Substitutions in a minibinder against molybdopterin converting factor subunit 2

A phenylalanine in the target's C-terminal tail marked one end of the binding site. The target was subunit 2 of the molybdopterin (MPT) converting factor from Thermoplasmatales, and the binder was a helical minibinder of 68 residues. All structures and outcomes here were computed predictions, not laboratory measurements.

Target sequence: MIEFTNDKINKDKIIDSLRSGMAGAIVTFSGTVRSFDETSDNIRALYYEAYIDMAESIIRGIIDDAKSRYNIIDASVSQRLGIIPVGDESIYIAVSAPHRNDAFDACRFIIDRIKTEPPIWKKEIYNDSELWKSDFK

Starting binder: HLTVEEKADRLLNVYSAVLKRFVAEAKAAGDEKALARHQTSFARIKERMGDLLAVKGVHDFDLEKFAQ

Modelled complex:
């Protein structure tokens, strides 16, 4: 499942969708909004925007590549869009596999590529200003 | 550690492949709304990523030319 949502990510629904008698592991990644980064310590929220049609197509390709490299059963990606306050999740990834090493490796592979490939952009929101961040550093 | 040029090459290869498919599908369906939507969405890519696309000489691209 690939989801773009303006609502809080429903992690229980995502994990339940991955349950299987074939799965020996479910590995998850939660991307949460911090109040700081390398250049700022006063972040109040992030704003996420995406070219959804293209982002979905690219993430599907990333999941397919993960399936070709690792022995996984399924993967799910949920990206929250819009304003996301500090402490909330911006992205949630879940991978099911027969064995934990494949689940860990595929989850890492998926998040690393999602951070750089799909047209998903973030803006940092401060008390009295805001700044679009480059994701190609 | 990727250079700006290497990042631009990766993005142009990935985005070009996806755009070619989207344009071909919209043309096959005669879906002028979908073509317009892709052009608008790609203009947002240009806006957010203009410096990176400029490294590859993608300054004034036509969606149909880029996807061919």
């Amino acid at each position: 499942m690939i989801e773009f949502t303006n609502d809080k990510i429903n992690k229980d629904k995502i994990i339940d969708s991955l349950r299987s008698g074939m799965a020996g592991a479910i590995v998850t990644f939660s991307g949460t909004v911090r109040s700081f980064d390398e250049t700022s310590d006063n972040i109040r929220a992030l704003y996420y925007e995406a070219y959804i049609d293209m982002a979905e197509s690219i993430i599907r390709g990333i999941i397919d590549d993960a399936k070709s490299r690792y022995n996984i059963i399924d993967a799910s990606v949920s990206q929250r869009l819009g304003i996301i306050p500090v402490g909330d999740e911006s992205i949630y990834i879940a991978v099911s596999a027969p064995h934990r090493n494949d689940a860990f490796d595929a989850c890492r592979f998926i998040i690393d590529r999602i951070k750089t490939e799909p047209p998903i952009w973030k803006k940092e929101i401060y008390n009295d200003s805001e700044l679009w961040k480059s994701d190609f550093k | 550690h990727l250079t700006v040029e290497e990042k631009a090459d990766r993005l142009l290869n990935v985005y070009s492949a996806v755009l070619k498919r989207f344009v071909a599908e919209a043309k096959a369906a005669g879906d002028e709304k979908a073509l317009a939507r892709h052009q608008t969405s790609f203009a947002r890519i240009k806006e957010r990523m203009g410096d990176l696309l400029a490294v590859k000489g993608v300054h004034d691209f036509d969606l149909e030319k880029f996807a061919q």

In the starting model, binder K7 and L11 from helix 1 and M49 and L52 from helix 2 gathered around that phenylalanine, target F136. Helix 1 continued across target M54 and I58, while helix 2 covered target Y51, W121 and W132. Binder R10, R37 and R48 formed salt bridges with target E117, D53 and E49, respectively. Each trial was made from, and compared with, the working design, meaning the best design up to that point.

Trial 1. L52R scored about level with the starting binder and was not kept. On helix 2, arginine lay against target F136 as leucine had, so its long aliphatic stem may have supplied a similar nonpolar surface.

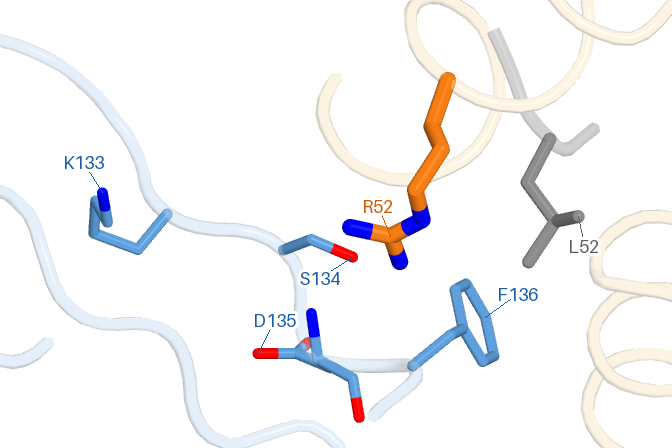
L52R near target S134 and F136, with the old binder laid onto the new pose, the old side chain gray, the new one orange and target residues blue. In every panel, a dashed line is a polar contact in that particular model; the text goes by what most predictions agree on, which may be fewer bonds.

Trial 2. K56E gave a large predicted gain and entered the working design. The helix 2 lysine had no stable partner, whereas glutamate formed a hydrogen bond with target S134. Binder K7 and Y15 gained hydrogen bonds to the target backbone at K137 and P118, and binder V4 reached F136, although other helix 1 packing was lost. Either the new contacts or the removal of a positive charge near the target's lysine-bearing tail could have been responsible.

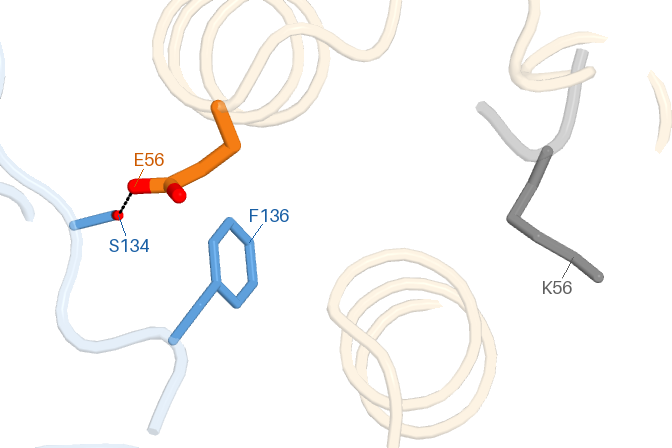
K56E with target S134 and F136, the old binder superimposed on the new pose.

Trial 3. R48A was predicted to weaken binding greatly and was dropped. From helix 2, arginine had paired with target E49 and lain against W121 and W132. Alanine retained only the W121 contact, so the loss probably reflected both the missing salt bridge and poorer coverage of the tryptophans.

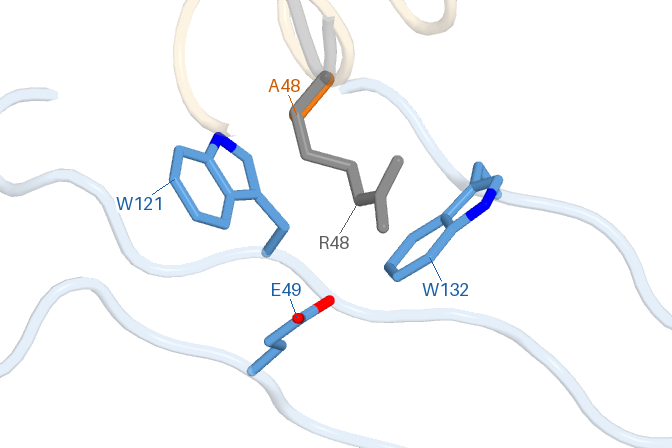
R48A beside target E49, W121 and W132.

Trial 4. H38K/S41I/L52D scored far below the working design and was discarded. Among these helix 2 residues, H38 had hydrogen-bonded to target Y51, S41 had rested against the same tyrosine, and L52 had by then settled against target W121, W132, K133 and S134. The variant could not be placed reliably on the target, leaving its contacts unknown. An aspartate against tryptophan rings was plausibly costly, but no single substitution could be blamed.

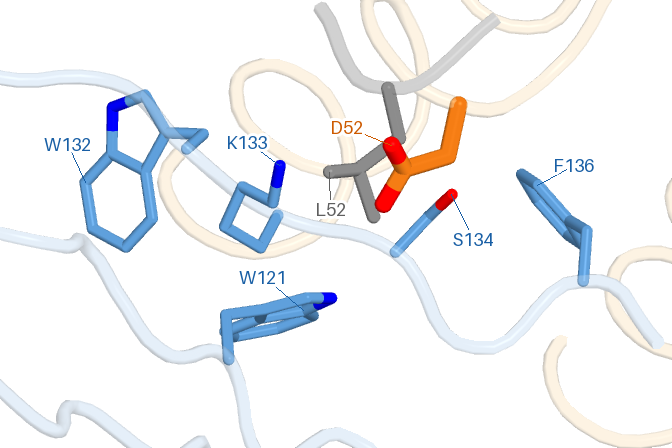
L52D near target W121, W132 and F136, with the variant laid onto the earlier design's pose.

Trial 5. I45L was predicted to strengthen binding and was carried forward. Leucine kept this helix 2 position in contact with target Y51, P119 and W121 but gave up M54, while neighbouring binder F42 picked up both Y51 and M54. Moving the side-chain branch away from the backbone may have let the helix settle better on this hydrophobic patch, and leucine also generally suits helices better than isoleucine.

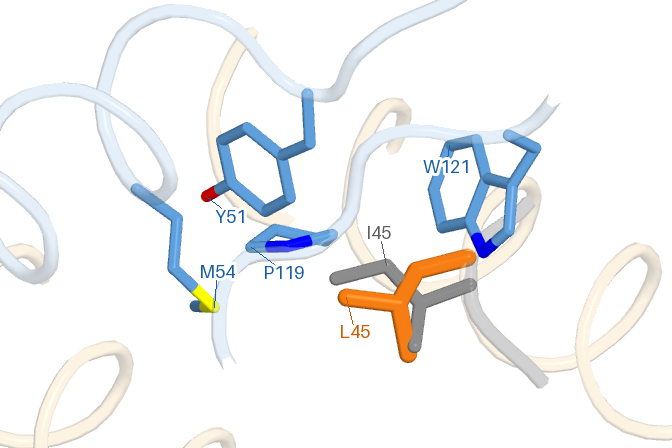
I45L among target Y51, M54, P119 and W121.

Trial 6. F22W brought a predicted loss, so phenylalanine stayed. The larger ring on helix 1 still met target D53 and M54 but traded S57 for Y51. Binder R21 lost its hydrogen bond to target S57, and binder H38 lost its hold on Y51 and D53, suggesting that the indole disturbed the polar contacts around it.

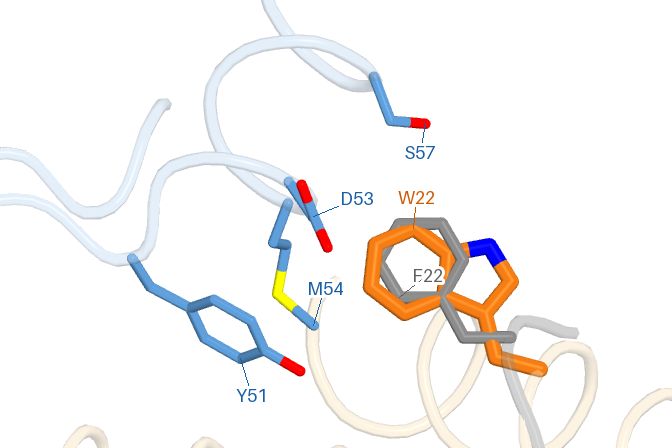
F22W with target Y51, D53, M54 and S57.

Trial 7. The L45M/R48W/E56T variant was expected to be a much weaker binder and was set aside. Along helix 2, methionine no longer reached target Y51, tryptophan touched W121 and W132 but could not form the E49 salt bridge, and threonine made no lasting contact in place of the S134 hydrogen bond. Binder M49 and L53 also came away from target F136. This trial alone could not apportion the loss.

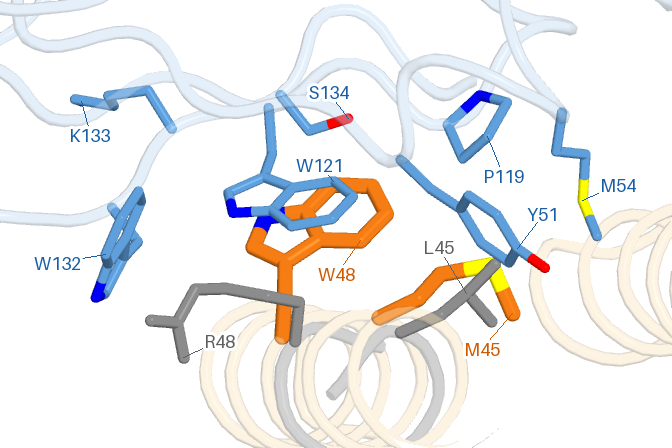
L45M and R48W near target Y51, P119, W121 and W132.

Trial 8. R48W alone scored below the working design and was not retained. Tryptophan kept the contact with target W121 but lost E49 and W132, so aromatic bulk apparently could not replace the arginine's charge and reach. The drop was smaller than in trial 7, implying that L45M, E56T or both had added to the loss there.

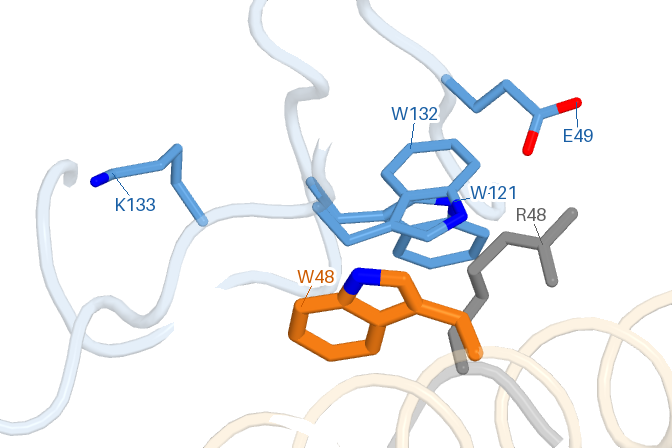
R48W beside target E49, W121, W132 and K133.

Trial 9. L53Y produced a large predicted loss, and leucine was retained. Tyrosine on helix 2 preserved the contact with target F136 and added S134. However, binder V4 and A8 lost F136 as binder L11 gained it, which suggested that the bulkier ring had upset the fit of the tail between the helices.

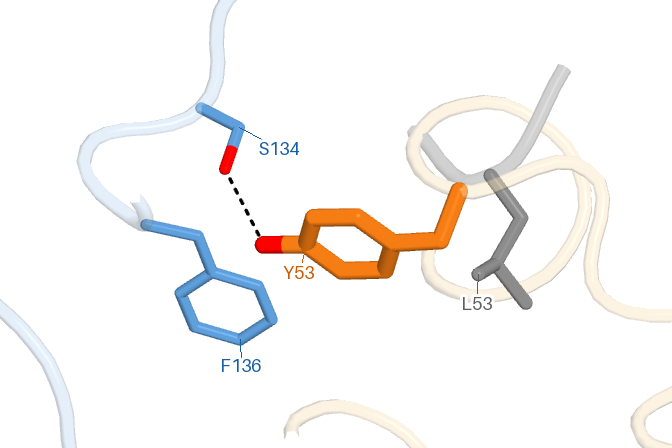
L53Y next to target S134 and F136.

Trial 10. E56A left predicted binding essentially unchanged, and the working design kept glutamate. Alanine only grazed target S134, giving up the hydrogen bond and the packing against F136. Those contacts therefore seemed dispensable, and the gain in trial 2 more likely came from removing lysine, perhaps because it was repelled by target K133 and K137.

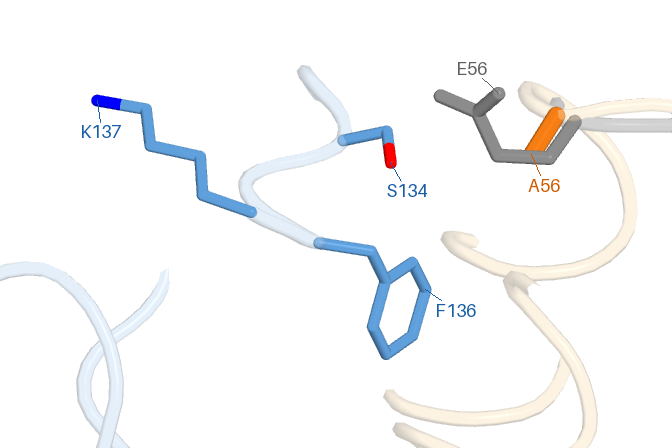
E56A with target S134, F136 and K137.

Trial 11. L11K/L19Y/K46L scored above the working design and replaced it. On helix 1, L11 had rested against target E117, whereas lysine formed a salt bridge with target D135 and a hydrogen bond to the T116 backbone. Binder position 19 merely brushed target Y51 and M54 before and after, and position 46 on helix 2 had no consistent partner in either form. The new polar contacts made L11K the most visible explanation, but no variant tested it alone.

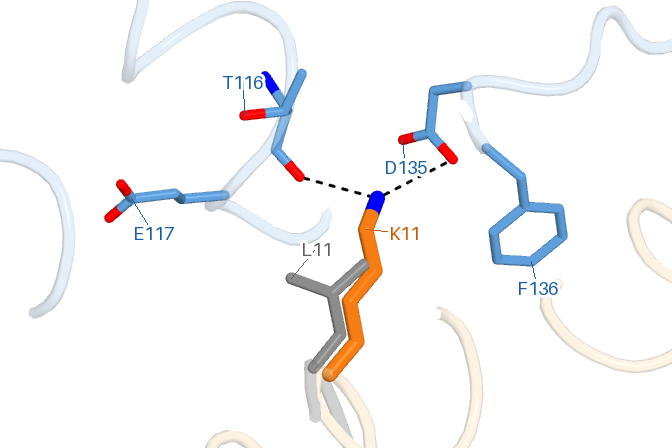
L11K among target T116, E117, D135 and F136.

Trial 12. V18Y made no appreciable difference to the prediction and was not adopted. Valine on helix 1 had touched target M54, and tyrosine extended along the same target helix to S57 and I58. There appeared to be room for a ring, but the wider contact brought no evident benefit.

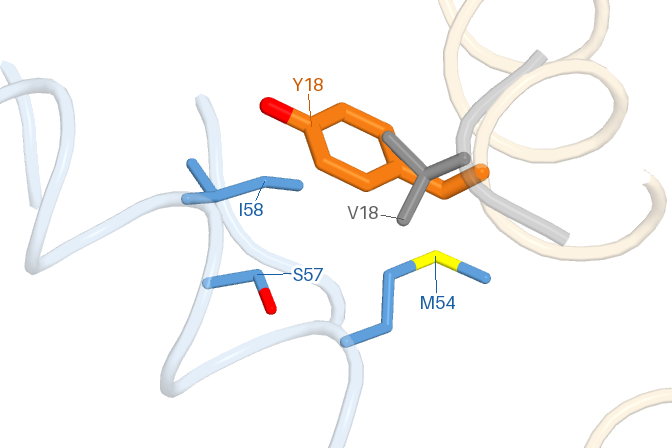
V18Y alongside target M54, S57 and I58.

Trial 13. With V4I, the binder scored on a par with the working design, which kept valine. Both side chains met target F136 from the beginning of helix 1, so the smaller one probably already provided the useful packing.

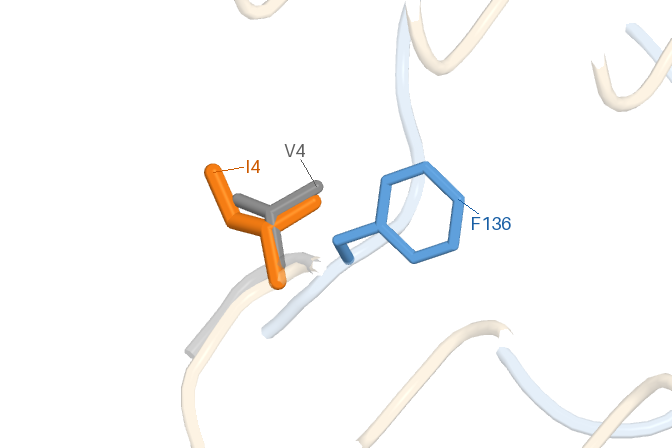
V4I beside target F136.

Trial 14. Y15V/V55K/E56Y was predicted to weaken binding sharply and was rejected. Valine on helix 1 still contacted target M54, I58 and P119, but lost the tyrosine's packing against P118 and its hydrogen bonds to the E117 and P118 backbone. On helix 2, lysine only skimmed target L131 and W132, where V55 had sat against the tryptophan, and Y56 touched S134 without a hydrogen bond. Losing the Y15 backbone bonds was a plausible cause, though the substitutions were not separated.

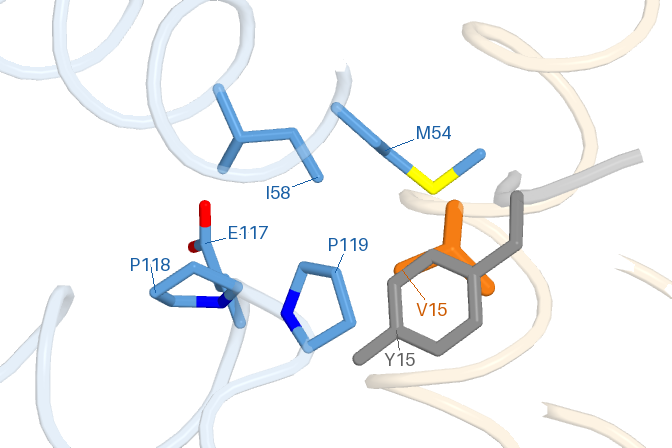
Y15V with target M54, I58, E117, P118 and P119.

Trial 15. L45Y/L53K/E56L, all on helix 2, gave a large predicted loss and went no further. Tyrosine held target P119 and W121 but lost Y51 and M54, lysine gave up F136, and leucine gave up S134. Since alanine had been tolerated at binder position 56, an oversized ring at 45 or a charge at 53 seemed the likelier source, although neither was isolated.

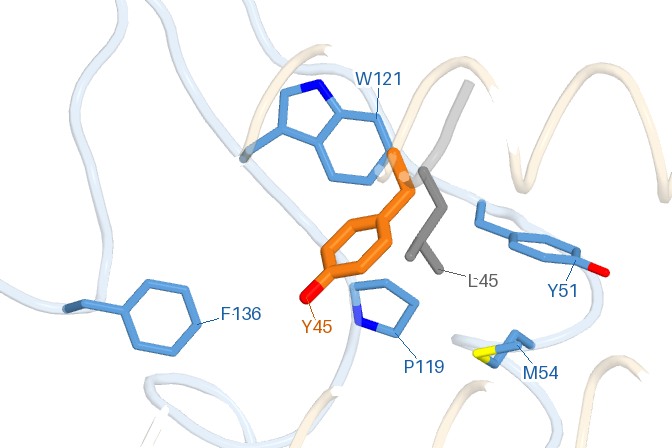
L45Y among target Y51, M54, P119, W121 and F136.

Trial 16. The R48Y variant was expected to be a weaker binder, so arginine remained. Tyrosine covered target W121 and W132 and added a hydrogen bond to the K133 backbone, but the E49 salt bridge disappeared and binder L45 slipped off target Y51 and M54. As with alanine and tryptophan, the result was consistent with a need for positive charge opposite E49.

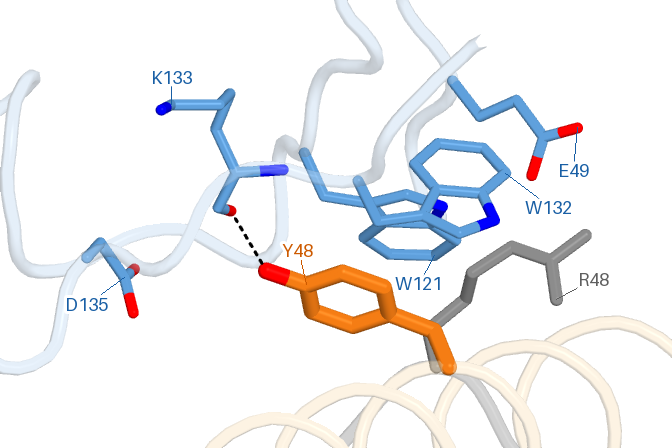
R48Y near target E49, W121, W132 and K133.

The best design overall was the one from trial 11. It carried L11K/L19Y/I45L/K46L/K56E, scored far above the starting binder and had a confidently predicted interface.

Final binder: HLTVEEKADRKLNVYSAVYKRFVAEAKAAGDEKALARHQTSFARLLERMGDLLAVEGVHDFDLEKFAQ

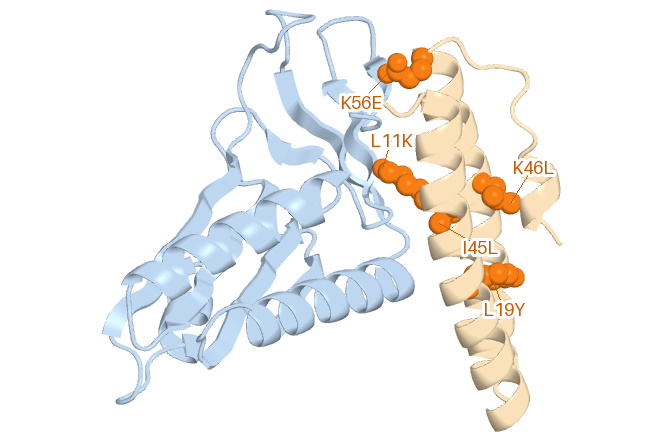
The whole final complex, with the target pale blue, the binder pale orange and side chains that differ from the start shown as orange spheres.

Against this target, the predictions favored a snug, largely aliphatic cradle for target F136, built from binder V4, A8, M49, L52, L53 and the stem of K7. They preferred leucine to isoleucine at binder position 45, facing target Y51, M54, P119 and W121. At position 48 they preferred arginine, which could pair with target E49 while covering both tryptophans. Binder Y15 and H38 supplied hydrogen bonds and K11 a salt bridge to target D135, although the evidence for these came only from combined substitutions.

The predictions tolerated isoleucine at binder position 4, tyrosine at 18 and, in the starting binder, arginine at 52, while glutamate and alanine served about equally at 56. They disfavored lysine at 56, tryptophan at 22, tyrosine at 53 and every uncharged replacement tried for R48.